# Reading a nanobody interface with a winged helix-turn-helix target

The starting design is a 126-residue nanobody modelled against an ArnR1-like winged helix-turn-helix domain-containing protein from unclassified Thermoplasmatales. All structures and outcomes here come from computation, not experiment.

Target sequence: MENELELIKRHIHVFKILKEKQPLGINKLSEITKYPKHMIRYSLRILEQDKLIKPSSKGAITSKESSEVMKLFKKSLDKIGRTIEEIKREN

Starting nanobody: DVQLVESGGGLVQAGGSLRLSCAASGFTFSDYLMYWGRQAPGKGREWVSGITRDGSDIAYASSVKGRFTISRDNAKNTLYLQMNNLKPEDTALYYCVKLLDPGDYPDADDLEDLYWGQGTQVTVSS

Here is the predicted structure of the unmutated complex.
């Protein structure tokens, strides 16, 4: 569970840097974040699969859909948080 | 076997036009972001232009912007470069360039880890 949360945090970290400083490729993102290039590559593939980013001729950029996708993701996190609180109260 | 074969180069007077073609084979062309690069005599390799898989995003080096047009035809596995208003400083060997991995996001100024074609010579006389 903690490894999955850390992975999600890394994906969001990469996305936020792209939102501010796009376009960026794997080398620049690795330099900025201090994550190894293979971790950046994986995060970018997940972010693209979820339609948060897309490739450009100069590197990764955020997609037109990213604000709406992120809004839905935040709603899902809220639901997870409520479920976690229910689990904690039942025990 | 991956092959990138450039054609359409030649000798042209300043102000003239040329259209370069790159015939691609040995890979799924439509899955790859593609570039044009060039190497002038006595100089290093230079990124010229890039185009995404579906053509939705295009970029140019500042030295060629407004004069060159990159395009692709995924049905024909062909990359193009229309070069207008050519200048003597455009004299170079022009290469079609492919990512090694279709899922990668190389930075625009990073020419390592790319597959370069055979090249076609463009010579612009004054």
């Amino acid at each position: 569970m903690e490894n999955e949360l850390e992975l999600i945090k890394r994906h969001i970290h990469v996305f936020k840097i792209l939102k501010e400083k796009q376009p960026l490729g794997i080398n620049k993102l690795s330099e900025i974040t201090k994550y190894p290039k293979h971790m950046i590559r994986y995060s970018l593939r997940i972010l693209e699969q979820d339609k948060l980013i897309k490739p450009s001729s100069k590197g990764a950029i955020t997609s037109k859909e990213s604000s709406e996708v992120m809004k839905l993701f935040k709603k899902s996190l809220d639901k997870i948080g409520r479920t976690i609180e229910e689990i904690k109260r039942e025990n | 076997d991956v092959q990138l074969v450039e054609s359409g180069g030649g000798l042209v007077q300043a102000g003239g036009s040329l259209r370069l073609s790159c015939a691609a084979s040995g890979f799924t062309f439509s899955d790859y972001l593609m570039y044009w690069g060039r190497q002038a005599p006595g100089k290093g390799r230079e990124w010229v232009s890039g185009i995404t898989r579906d053509g939705s995003d295009i970029a140019y080096a500042s030295s060629v912007k407004g004069r060159f047009t990159i395009s692709r035809d995924n049905a024909k596995n062909t990359l193009y470069l229309q070069m207008n208003n050519l200048k003597p400083e455009d004299t170079a060997l022009y290469y079609c360039v492919k990512l090694l991995d279709p899922g990668d996001y190389p930075d625009a100024d990073d020419l390592e880890d790319l597959y370069w074609g055979q090249g076609t010579q463009v010579t612009v006389s004054s």

Residues are numbered sequentially along each chain, with no antibody numbering scheme.

Two of the nanobody's binding loops, CDR2 and CDR3, form the starting interface. In CDR2, T52, D57 and A59 lie along target S56, S57 and K58, where a strand runs into a loop, and R53 forms a salt bridge with target E48. In CDR3, Y105 rests against target L44, P55 and A60, while aspartates on either side reach target R41 and the stretch from G25 to K28. The best design at any point, beginning with this one, is called the current lead.

## Trial 1: P106S

Problem: P106, in CDR3, only grazes target G25, K58 and G59. Is the P106S variant predicted to bind more tightly or more loosely than the current lead?

Solution: More loosely, by prediction, so the mutation is dropped. The variant cannot be placed reliably on the target. Proline restricts the backbone, so it may help by shaping the loop despite making little contact.

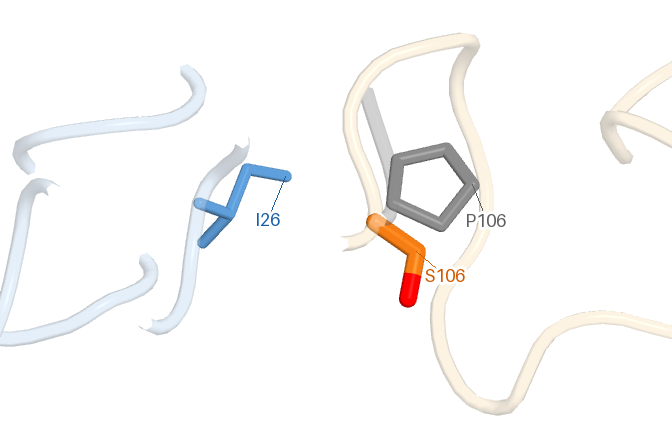
P106S beside target I26, with the old side chain in gray, the new one in orange and the target in blue. The close-ups each come from a single predicted structure, whose polar contacts are dashed; the text counts only contacts that most of the models share.

## Trial 2: Y105S

Problem: Y105, in CDR3, lies against target L44, P55 and A60, hydrogen-bonds to target E48, and pairs its backbone with that of target I26. True or false: Y105S strengthens predicted binding.

Solution: False; predicted binding weakens, and the current lead stands. No dependable binding arrangement emerges. Serine is probably too small and polar to cover this nonpolar patch.

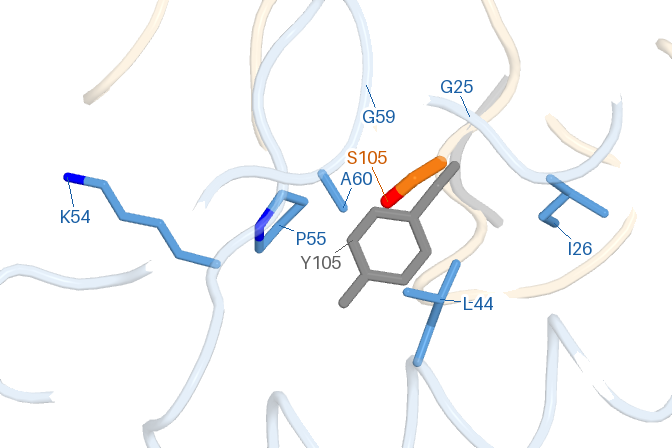
Y105S among target residues including I26, L44, P55 and A60.

## Trial 3: Y35R

Problem: Y35, in CDR1, just reaches target loop residue S57. Does Y35R make the modelled association less stable?

Solution: No, the modelled association becomes more stable, and Y35R is carried forward. Arginine also just brushes target S57, so the contacts do not explain the gain.

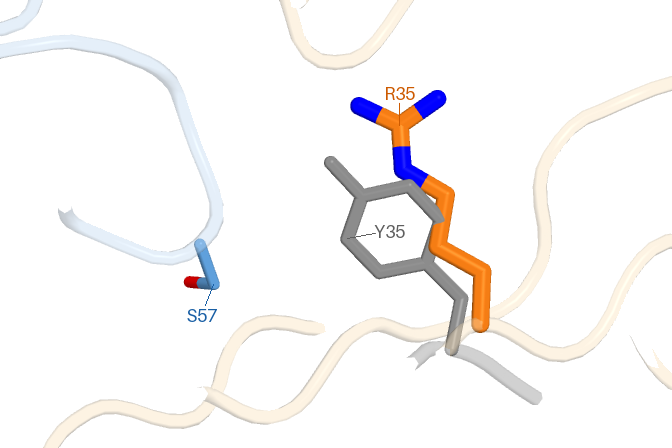
Y35R next to target S57.

## Trial 4: G50Y

Problem: G50, in CDR2, makes marginal contact with target S57. What happens to predicted affinity when G50Y is introduced?

Solution: Predicted affinity falls sharply, and glycine stays. The variant finds no convincing fit. A bulky ring may have no room where there was no side chain, crowding the target loop or the nanobody itself.

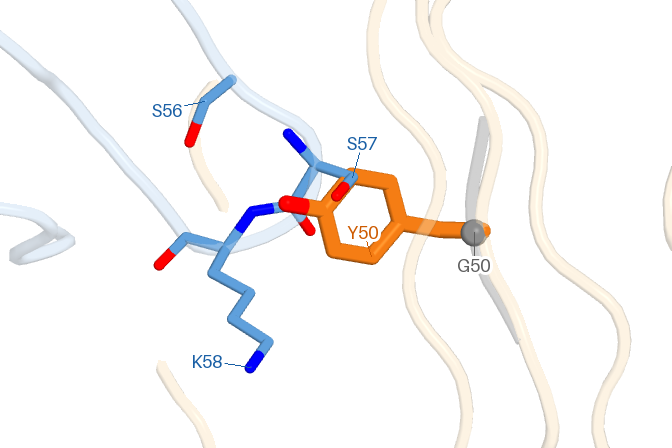
G50Y laid onto the earlier design's pose, near target S56, S57 and K58.

## Trial 5: D104T/D110N

Problem: In CDR3, D104 forms a salt bridge with target R41, and D110 touches and hydrogen-bonds to target N27. Is D104T/D110N expected to be a tighter or a looser binder than the current lead?

Solution: It is expected to be looser, and neither mutation is kept. N110 preserves the contacts with target N27, but T104 loses the salt bridge and merely skims target I26. Binder E112 gains a bridge to target K37. Losing the charge pair with target R41 is a plausible cause, though neither mutation is tested alone.

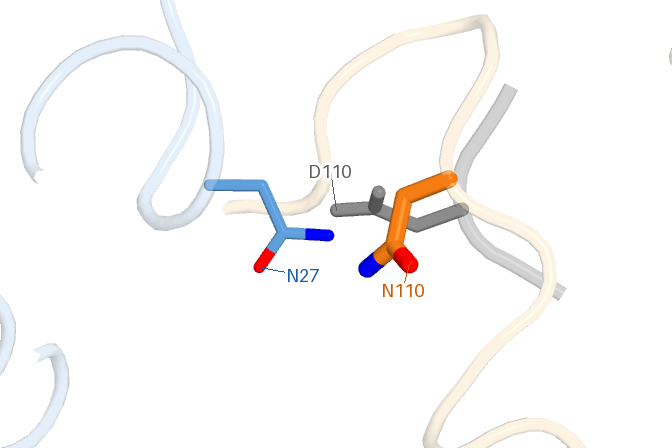
D110N beside target N27.

## Trial 6: D101K/Y105I

Problem: In CDR3, D101 forms a salt bridge with target R45. Y105 contacts target L44, I53, P55 and A60, with hydrogen bonds to target E48 and the I26 backbone. True or false: D101K/Y105I strengthens computed binding.

Solution: True, computed binding improves, and both mutations join the current lead. I105 keeps the backbone bond and nestles against target L44, P55, G59 and A60. K101 lies against target R41 despite their like charges.

Elsewhere, binder R53 regains its bridge to target E48, binder D104 settles against target I26 and R41, and binder L33 loses its contact with target S57. Isoleucine may suit the nonpolar patch while letting its neighbours sit better, but the credit belongs to the pair.

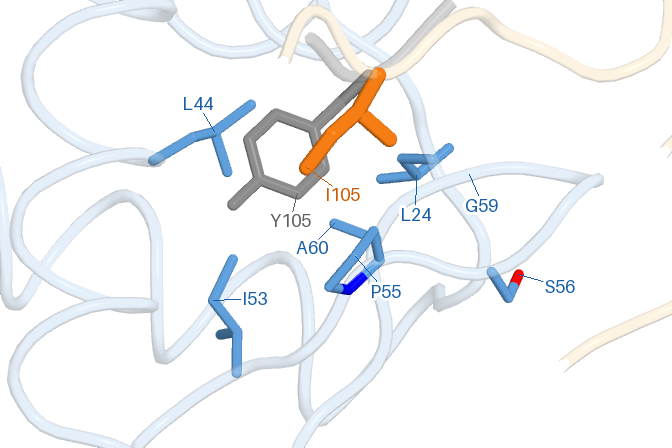
Y105I among target residues including L44, I53, P55, G59 and A60.

## Trial 7: D109W

Problem: D109, in CDR3, forms a salt bridge with K28 on a target helix. Does D109W make the predicted association less stable?

Solution: Yes, it is predicted to be much less stable, so D109 remains. The variant has no trustworthy placement. Tryptophan removes the negative charge and adds considerable bulk, and either could be responsible.

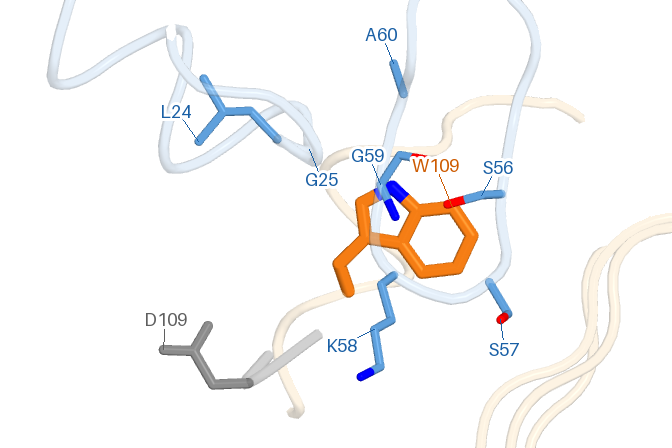
D109W laid onto the earlier design's pose, with target L24, G25 and S56 through A60.

## Trial 8: K101Q

Problem: K101, in CDR3, rests on target R41, bringing positive charges close together. What happens to computed affinity with K101Q?

Solution: Computed affinity holds steady, and K101 stays. Glutamine rests on the same arginine without the repulsion, suggesting that lysine's charge costs little here.

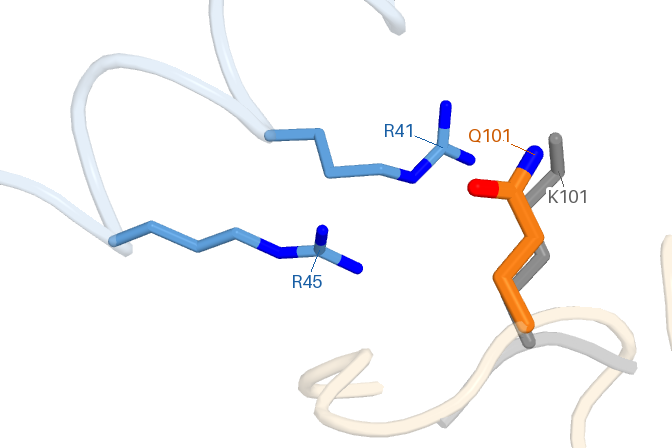
K101Q near target R41 and R45.

## Trial 9: I105N

Problem: I105, in CDR3, covers target L44, P55, G59 and A60 and shares a backbone hydrogen bond with target I26. Does I105N give tighter or looser predicted binding?

Solution: Predicted binding is far looser, and isoleucine is retained. N105 keeps the backbone bond and adds a hydrogen bond to the target S56 backbone, but loses touch with target L44 and G59. As with serine, a polar side chain seems a poor match for this patch, even with an extra hydrogen bond.

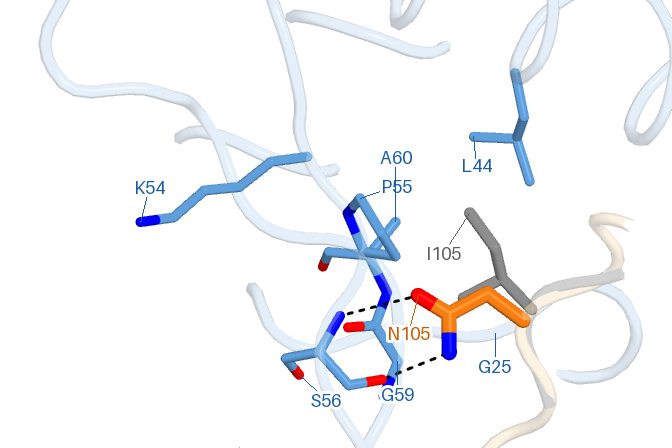
I105N among target residues including L44, P55, S56, G59 and A60.

## Trial 10: T52S

Problem: T52, in CDR2, sits against target strand residue S56. True or false: T52S strengthens modelled binding.

Solution: False; modelled binding gets weaker, and the mutation is set aside. Serine makes no lasting target contact, and binder K101 comes away from target R41. Threonine's extra methyl group probably fills a small space against the strand.

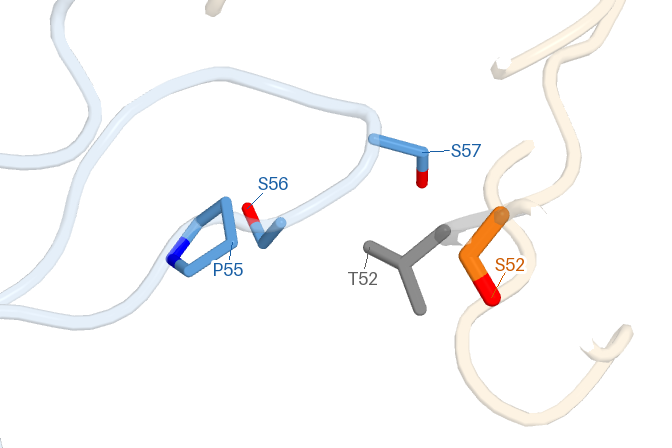
T52S beside target P55, S56 and S57.

## Trial 11: I58L

Problem: I58, in CDR2, lightly brushes target S57. Does I58L make the computed association less stable?

Solution: No, computed stability is about the same, and I58 stays. Leucine's contact with target S57 is equally faint, consistent with a peripheral position that accepts either isomer.

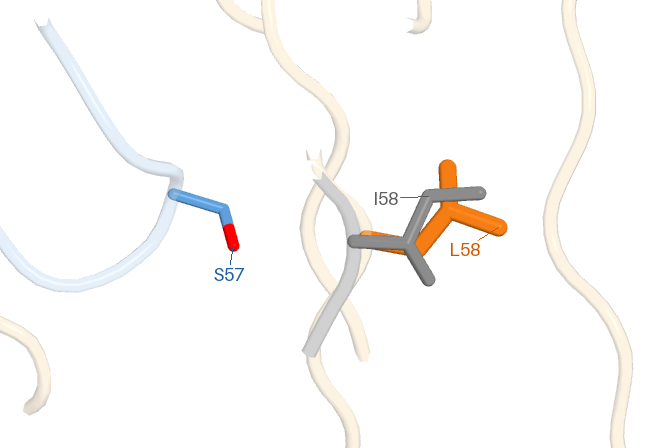
I58L near target S57.

## Trial 12: L99T

Problem: L99, near the start of CDR3, has no persistent contact with the target. What happens to predicted affinity when L99T is introduced?

Solution: Predicted affinity rises greatly, and L99T enters the current lead. Threonine has no persistent target contact either, so the contacts offer no explanation. An effect on how CDR3 folds is one possibility.

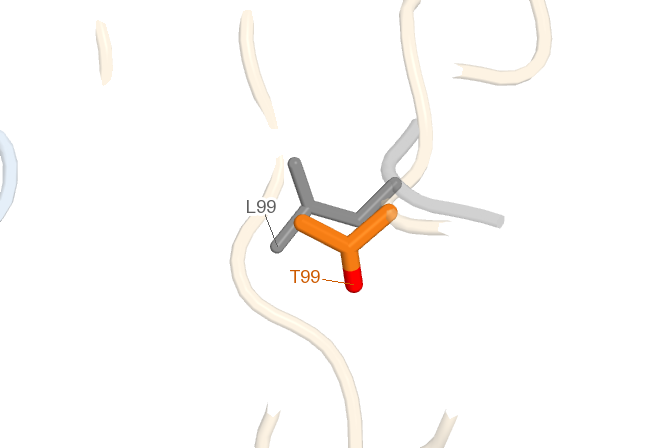
L99T, with no target residue close enough to be drawn.

## Trial 13: D107E

Problem: D107, in CDR3, hydrogen-bonds to the backbone of target G25, N27 and K28 and lies against G25 and K28. Is D107E predicted to be a tighter or a looser binder than the current lead?

Solution: It is predicted to be much looser, so aspartate stays. E107 keeps the other contacts but loses the bond to target N27. Binder D109 loses its bridge to target K28, while binder P106 gains a backbone bond to target G59.

A target helix begins here, and exposed backbone NH groups at helix starts suit a well-placed carboxylate. Glutamate has the same charge but is probably too long.

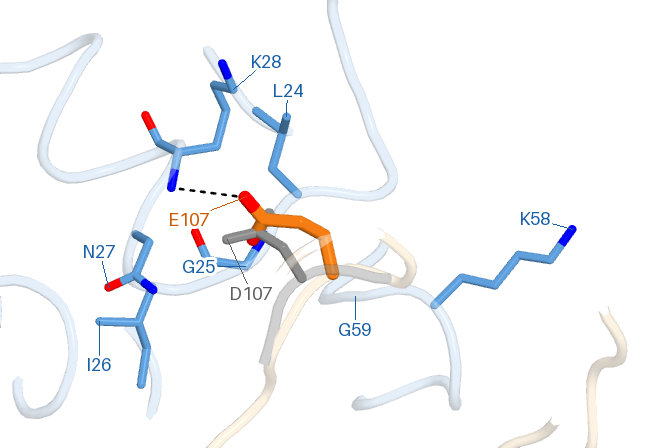
D107E with target residues including G25, N27, K28 and G59.

## Trial 14: L33F/D107Y

Problem: L33, in CDR1, grazes target S56 and S57, while D107 bonds to the target backbone at G25, N27 and K28. True or false: L33F/D107Y strengthens predicted binding.

Solution: False; predicted binding gets far weaker, and both mutations are discarded. No reliable complex is obtained. Given the glutamate result, losing D107 is the likelier cause, although L33F may contribute.

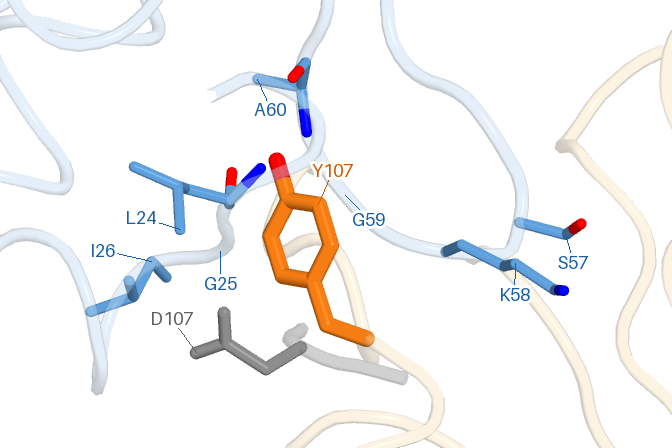
D107Y laid onto the earlier design's pose, with target L24 through I26 and S57 through A60.

## Trial 15: L33I

Problem: Binder L33 sits at the edge of contact with target S56 and S57. Does L33I make the modelled association less stable?

Solution: No, modelled stability hardly changes, and leucine remains. Isoleucine skims target P55 and S56 instead. Trading one faint contact for another appears to matter little.

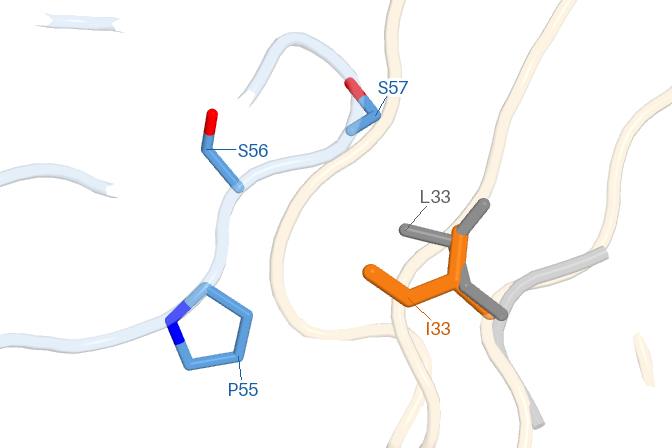
L33I near target P55, S56 and S57.

## Trial 16: A108V

Problem: A108, in CDR3, leans on target K58, and their backbones share a hydrogen bond. What happens to expected affinity with A108V?

Solution: Expected affinity holds steady, so the current lead is unchanged. Valine still leans on target K58 but lacks the hydrogen bond. Its larger nonpolar surface may offset that loss.

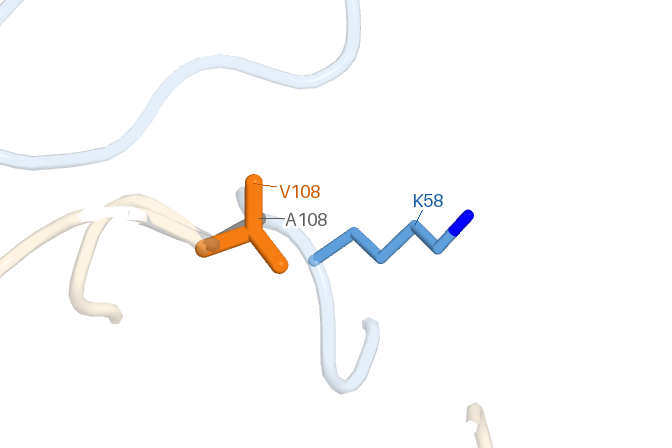
A108V beside target K58.

## Trial 17: G103Y

Problem: G103, in CDR3, makes no sustained target contact. Is the G103Y variant computed to bind more tightly or more loosely than the current lead?

Solution: Computed binding is tighter, and G103Y is adopted. Tyrosine lies against target helix residue R45, and binder D113 gains a hydrogen bond to target N27. Aromatic rings pair well with arginine's flat, charged end, which may explain the gain.

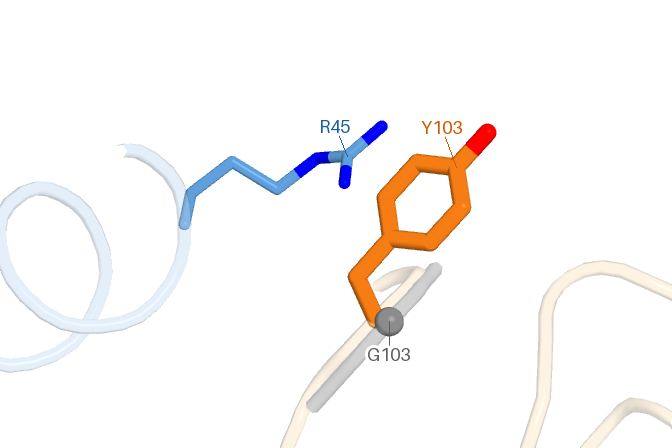
G103Y beside target R45.

## Trial 18: K101L

Problem: K101, in CDR3, still rests on target R41. True or false: K101L strengthens predicted binding.

Solution: False; predicted binding is essentially unchanged, and lysine stays. Leucine makes the same contact. With lysine, glutamine and leucine faring alike, this position appears not to need a positive charge.

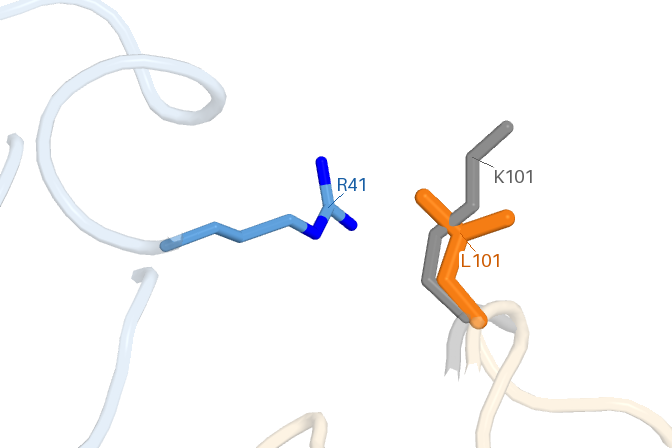
K101L next to target R41.

## Trial 19: D107T

Problem: Binder D107 lies against target G25 and K28 and bonds to their backbones and that of target N27. Does D107T make the computed association less stable?

Solution: Yes, the computed association is far less stable, and D107 is kept. Threonine loses those bonds and touches target L24 and K58 instead. Hydrogen bonds from binder R35, I105 and A108 to target S57, I26 and K58, respectively, also vanish, although binder P106 gains one to target G59. Such widespread change suggests that aspartate anchors the surrounding interface.

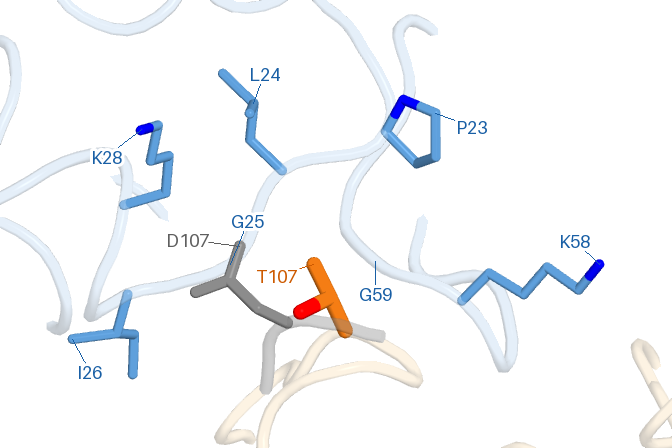
D107T with target residues including L24, G25, I26, K28 and K58.

## The final design

The best design overall carries Y35R/L99T/D101K/G103Y/Y105I. It is predicted to bind far better than the start, with a confidently modelled interface.

Final nanobody: DVQLVESGGGLVQAGGSLRLSCAASGFTFSDYLMRWGRQAPGKGREWVSGITRDGSDIAYASSVKGRFTISRDNAKNTLYLQMNNLKPEDTALYYCVKTLKPYDIPDADDLEDLYWGQGTQVTVSS

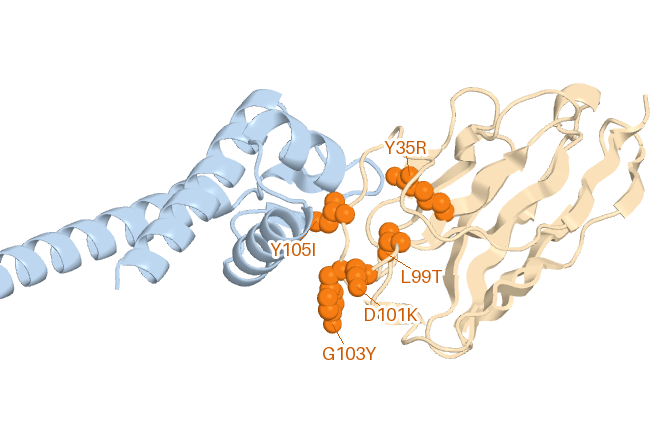
The whole final complex, with the target in pale blue, the binder in pale orange and side chains that differ from the start as orange spheres.

## What this target wants from a binder

The predictions favor a CDR3 with aspartate at 107, fitted to the start of the target helix, and a hydrophobic side chain such as isoleucine at 105, over target P55 and A60. Around them, they favor acidic residues at 104 and 109 facing target R41 and K28, although 104 is changed only as part of a pair. Tyrosine at 103 adds contact with target R45.

Along the target's strand and loop, the favored binder residues are threonine at 52, glycine at 50 and arginine at 35, which bonds to the target S57 backbone in the final model. Binder R53, D57, A59, D110 and D113 also make contacts, but none is tested individually. Threonine at 99 and proline at 106 are favored despite little direct contact, while 33, 58, 101 and 108 tolerate the single mutations tried.

The predictions argue against small polar residues at 105, bulky rings at 50 or 109, trimming T52, and replacing D107, even with glutamate.